The starting design is a nanobody that sits against a largely helical face of its target, a HigB family toxin from a Bacteroidota type II toxin-antitoxin system. All structures and effects described here come from computational prediction, not measurement.

Target sequence: MNIYNKSSIIKFYTKHADAKVSLEIWYEELEKKTWKSPNKLKAYYGGNVSILKNSRVAFDINGNDYRLIVVINYENGWLFIKFIGTHVQYDKIDANTIDLYKAKPNRNSERKQQIKKNEHRSNKK

Starting design: QLQLVESGGGLVQAGGSMRLSCAASRNIIFTLMGWHRQAPGKQRELVAKIALARTNYADSVKGRFTISRDNTKNTVYLQMNSLKVEDTAVYYCAAYRSVDNADYWGQGTQVTVSS

Numbering runs sequentially along each chain, without an antibody scheme. In CDR1, binder F30 nestles among target I25, W26, E29, L30, Y45, F59 and I61, with a backbone hydrogen bond to S22. Nearby, binder N27 and I29 meet target N48, binder L32 touches target V21, and binder R26 pairs with target D65. In CDR2, A51 and L52 cover target I25, while binder R54 forms a salt bridge with target E28. CDR3 contributes R97, which pairs with target D18 and D65.

Trial 1 makes F30M in CDR1 and is predicted to bind far worse than the start. The phenylalanine occupies a mostly hydrophobic pocket, whereas the methionine variant cannot be placed reliably on the target. A flexible chain is probably a poor substitute for a flat, rigid ring there, and F30 stays.

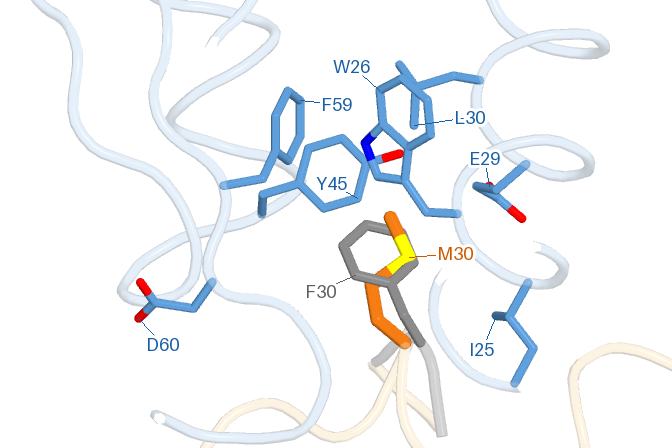
F30M beside target I25, W26, Y45 and F59, with the old side chain gray, the new one orange and target residues blue. These views use one predicted model apiece and draw its polar contacts as dashes; a bond that most other predictions lack is treated as absent in the text.

Trial 2, R97Y in CDR3, is predicted to bind better and becomes the running best. Tyrosine gives up the salt bridges to target D18 and D65, but still rests against D18 and now reaches N62. Elsewhere, binder V99 gains target K20, binder F30 trades target I61 for N48, and binder R26 loses target N64. Despite the acidic surroundings, a broad ring seems to be worth more here than a positive charge.

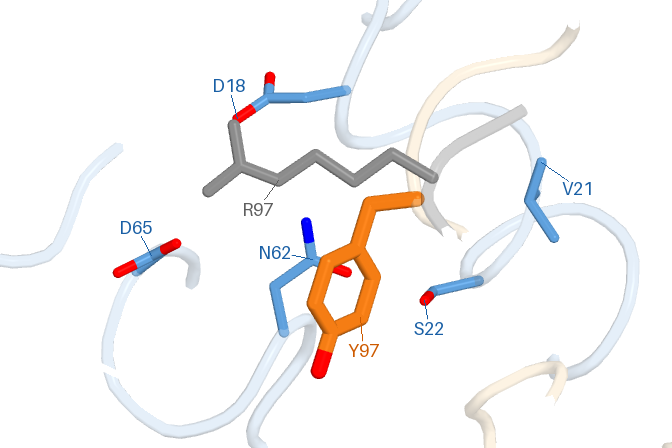
R97Y with target D18, N62 and D65.

Trial 3 changes the same position again, Y97N, and is predicted to bind worse. Asparagine keeps target D18 but loses N62, and binder V99 lets go of target K20. This suggests that the tyrosine's size and reach matter, and Y97 is kept.

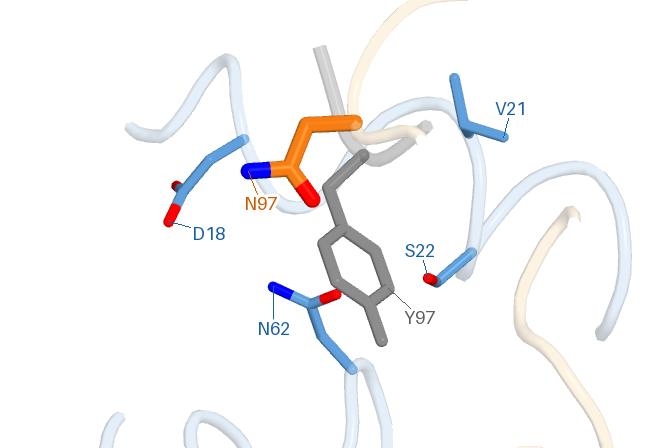
Y97N with target D18, S22 and N62.

Trial 4 combines F30Y in CDR1 with R54N in CDR2, and the pair is predicted to bind far worse. One mutation adds a hydroxyl to the ring in the pocket, and the other removes the charge that pairs with target E28. No dependable binding arrangement emerges, so this trial cannot divide the blame. Both are dropped.

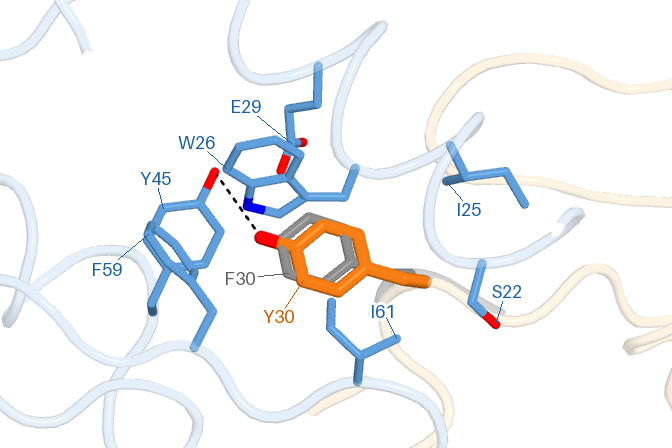
F30Y with target I25, W26, Y45 and F59.

With A53E in CDR2 and D103S in CDR3, trial 5 is predicted to bind better, and both mutations join the running best. Neither original residue holds a steady target contact, nor does the new serine, while the glutamate lands near the like charge of target E29. Binder N27 gains a hydrogen bond to target N48, and binder V99 loses target K20. These contacts do not clearly explain the gain, and neither mutation can take the credit alone.

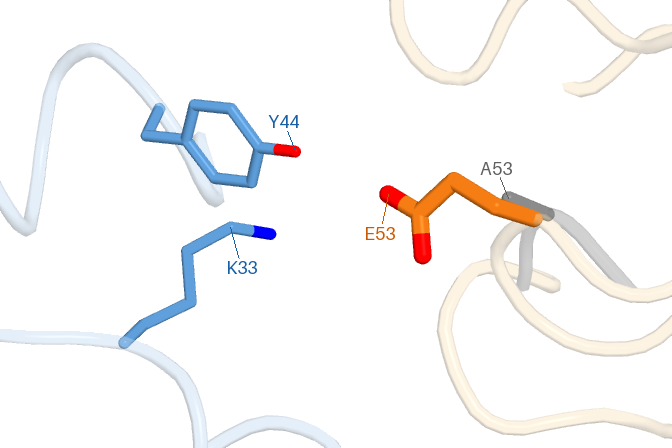
A53E with target K33 and Y44.

Trial 6, L52I in CDR2, is predicted to bind about as well as the running best. Leucine lies across target I25, E28 and E29. Isoleucine keeps I25 and E29, and neighboring binder E53 picks up a hydrogen bond to target Y44. A differently branched hydrophobic side chain appears acceptable, but L52 stays.

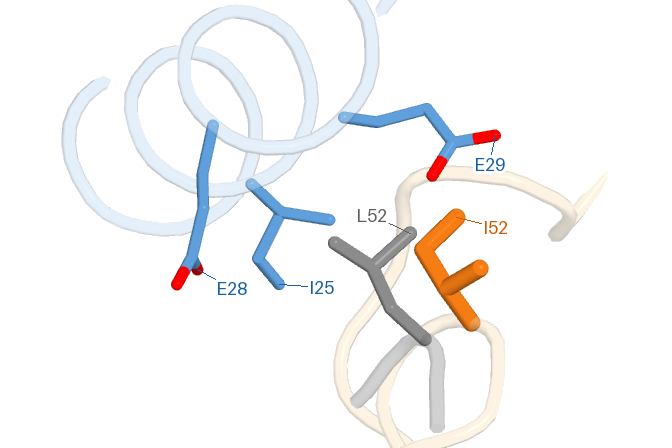
L52I with target I25, E28 and E29.

In trial 7, L52D is predicted to bind far worse. Aspartate loses target I25 and E28 and puts a negative charge against E29, while binder F30 loses target N48. A new salt bridge to target K33 and renewed contact between binder V99 and target K20 do not compensate. Lost hydrophobic cover and charge repulsion are the likely costs.

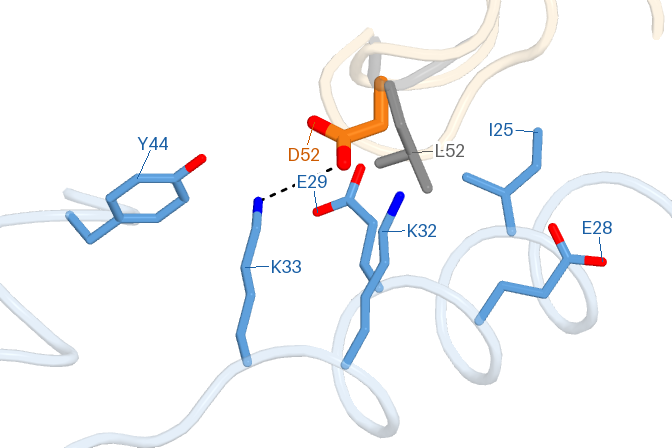
L52D with target I25, E28, E29 and K33.

Trial 8 pairs F30W with E53R and is predicted to bind worse. Tryptophan stays in the pocket, exchanging target N48 for I61. Arginine turns the like-charge approach to target E29 into a salt bridge and hydrogen bonds to Y44, but sits near positive K33. Binder R54 also ends up near target K32, and binder L52 loses target E28. Either ring bulk or crowded positive charge could be responsible, and neither mutation is kept.

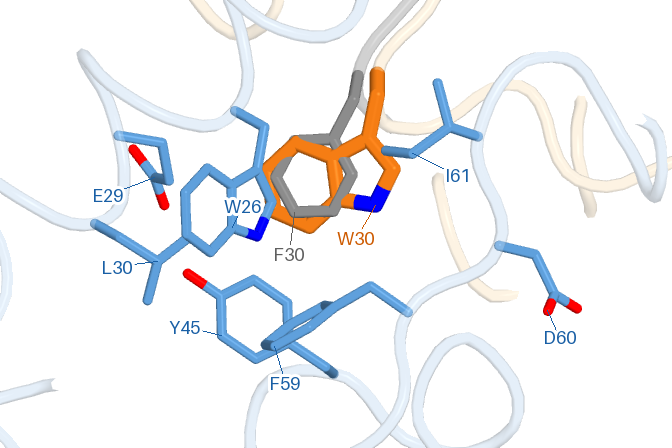
F30W with target W26, Y45, F59 and I61.

Trial 9 introduces L32Q in CDR1, which is predicted to bind worse. Leucine rests on target V21, whereas glutamine only grazes V21 and I25, and binder F30 loses target N48. A polar amide is plausibly a poor partner for these aliphatic side chains, and the leucine remains.

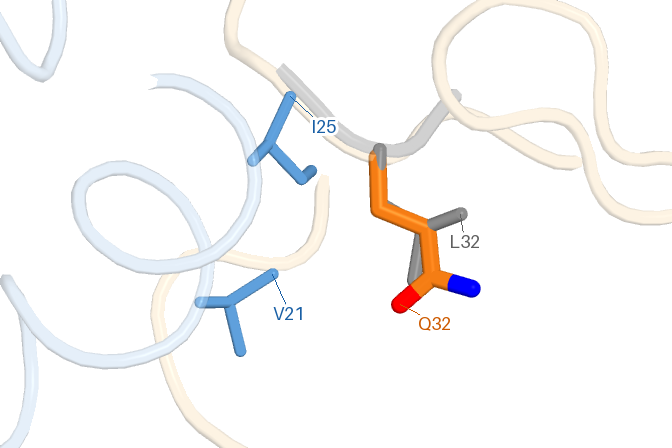
L32Q with target V21 and I25.

Trial 10, L52K, is predicted to bind far worse. Lysine forms a salt bridge with target E29 and a hydrogen bond with Y44, but abandons I25 and E28. The shifts at binder F30 and V99 match those seen with aspartate. Both charged replacements lose target I25 while isoleucine keeps it, which points to hydrophobic contact as this position's main job.

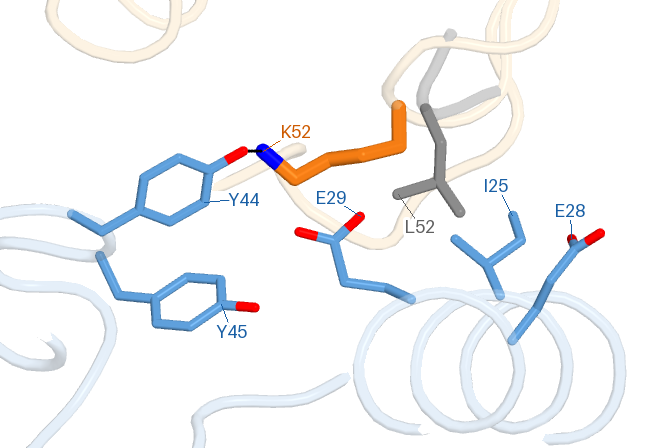
L52K with target I25, E28, E29 and Y44.

With R54H in CDR2, trial 11 is predicted to bind worse. The salt bridge to target E28 becomes a hydrogen bond. Histidine is shorter and mostly neutral, so it probably complements the carboxylate less well, and the running best keeps its arginine.

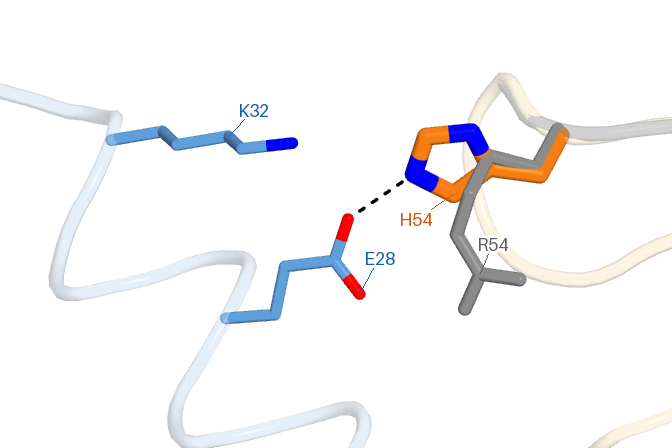
R54H with target E28 and K32.

Trial 12 makes E53F and is predicted to bind far worse. The like-charge approach to target E29 disappears, but phenylalanine finds no lasting contact in return. The contacts do not account for so large a drop, though a bulky hydrophobic ring may be ill suited to this charged edge.

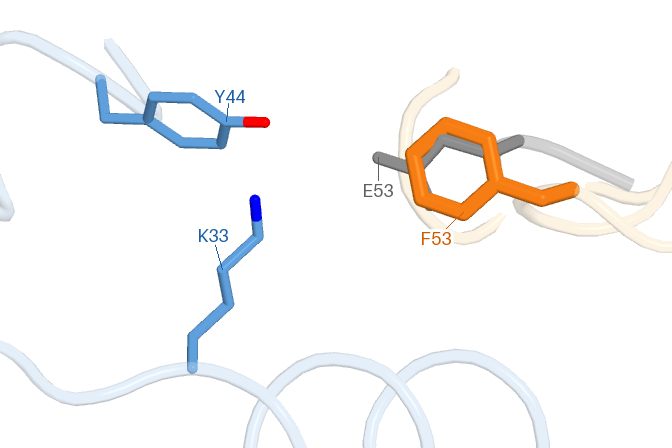
E53F with target K33 and Y44.

Trial 13 brings R54G and Y97D together, and the design is predicted to bind far worse, with no trustworthy placement on the target. Judging from the earlier pose, glycine would remove the salt bridge to target E28, and aspartate would replace a ring with a negative charge beside target D18. Either could hurt, and both are discarded.

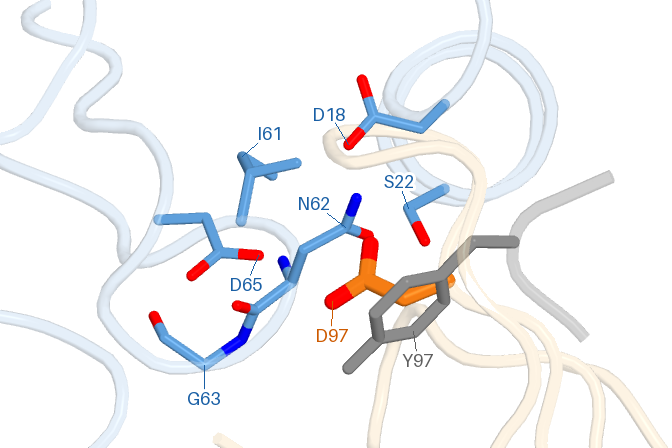
Y97D laid onto the earlier design's pose, with target D18, N62 and D65.

Trial 14, V99Y in CDR3, is predicted to bind better and becomes the running best. Valine only brushes target V21, while tyrosine settles against it and hydrogen bonds to target E24. The likely benefit is that one side chain serves both neighbors, offering a ring to the nonpolar one and a hydroxyl to the acidic one.

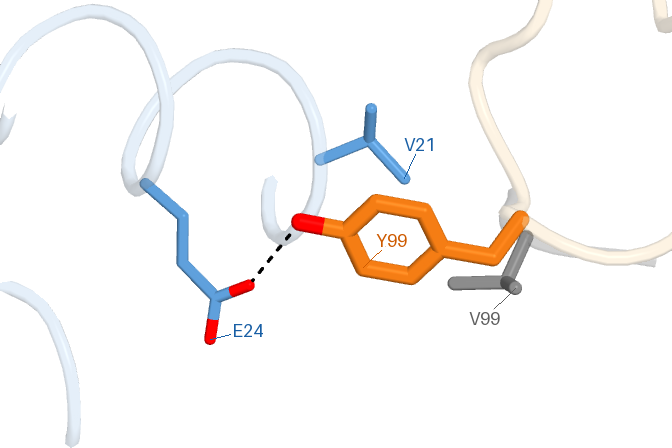
V99Y with target V21 and E24.

Trial 15 repeats L52I, now alongside Y99, and predicted binding is essentially unchanged. Isoleucine again holds target I25 and E29 without E28. Binder E53 loses both its closeness to target E29 and a salt bridge that it makes with target K33 in the running best, changes that may offset each other. Leucine is retained.

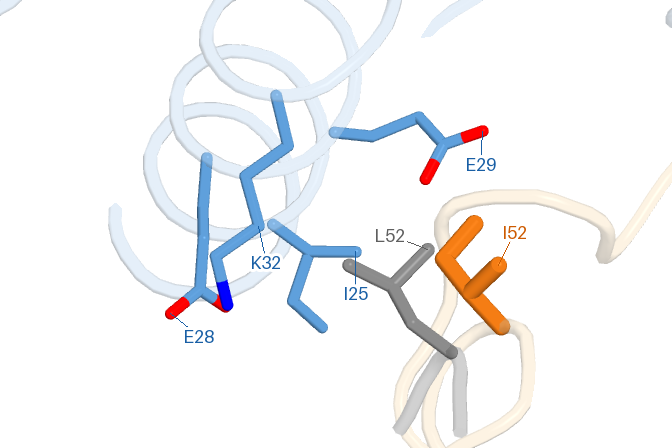
L52I with target I25, E28, E29 and K32.

In trial 16, Y96R in CDR3 is predicted to bind far worse. Both side chains merely skim target V21. Binder E53 loses the same interactions as in trial 15, where there is no net cost, so the contacts leave this result unexplained. The tyrosine may help support the shape of CDR3, and it stays.

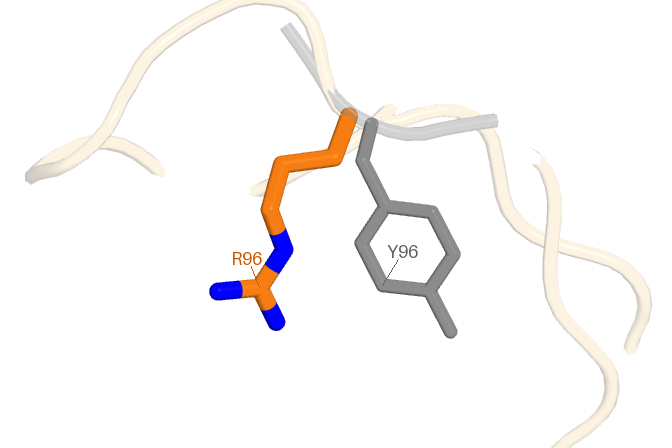
Y96R, with no target residue close enough to be drawn.

Trial 17 makes F30Y on its own and is predicted to bind far worse. Tyrosine preserves the backbone hydrogen bond to target S22 and nearly all the pocket contacts, swapping target N48 for I61. The probable cost is burying a hydroxyl without a hydrogen-bonding partner. This mutation is therefore damaging in the predictions even without the R54N that accompanies it in trial 4.

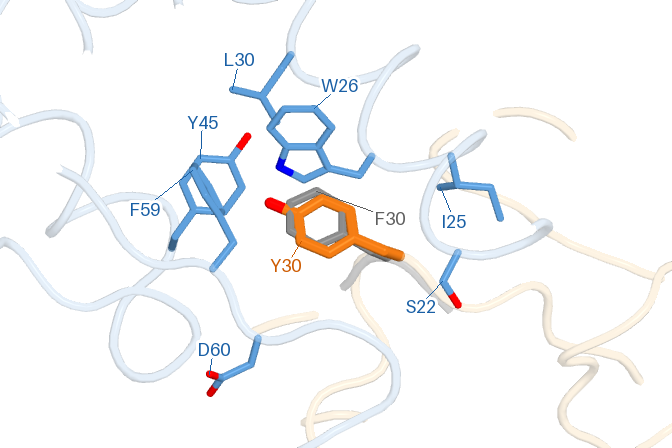
F30Y with target S22, W26, Y45 and F59.

The overall best is the design from trial 14, which carries A53E, R97Y, V99Y and D103S and is predicted to bind far better than the start.

Final design: QLQLVESGGGLVQAGGSMRLSCAASRNIIFTLMGWHRQAPGKQRELVAKIALERTNYADSVKGRFTISRDNTKNTVYLQMNSLKVEDTAVYYCAAYYSYDNASYWGQGTQVTVSS

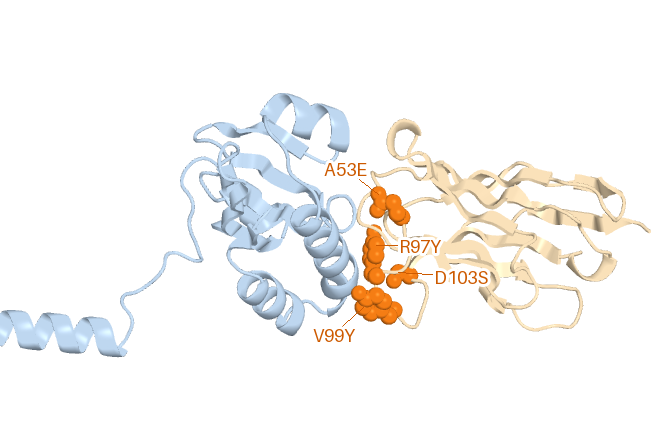
The whole final complex, with the target pale blue, the binder pale orange and the side chains that differ from the start as orange spheres.

For this target, the predictions favor a hydrophobic center built on phenylalanine at binder position 30, seated among target I25, W26, L30, Y45 and F59. Around it they favor leucine or isoleucine at 52 over target I25, leucine at 32 on target V21, and arginine at 54 opposite target E28. In CDR3 they favor tyrosine at 97 against target D18 and N62, at 99 against target V21 and E24, and at 96 despite its minimal contact. Binder E53 and S103 are favored as a pair, with the glutamate forming salt bridges to target K32 and K33 in the final model.

The predictions disfavor methionine or tyrosine at binder position 30, either charge at 52, glutamine at 32, phenylalanine at 53, histidine at 54, arginine at 96 and asparagine at 97. Above all, they argue against giving up the hydrophobic cover on target I25 in exchange for a new salt bridge.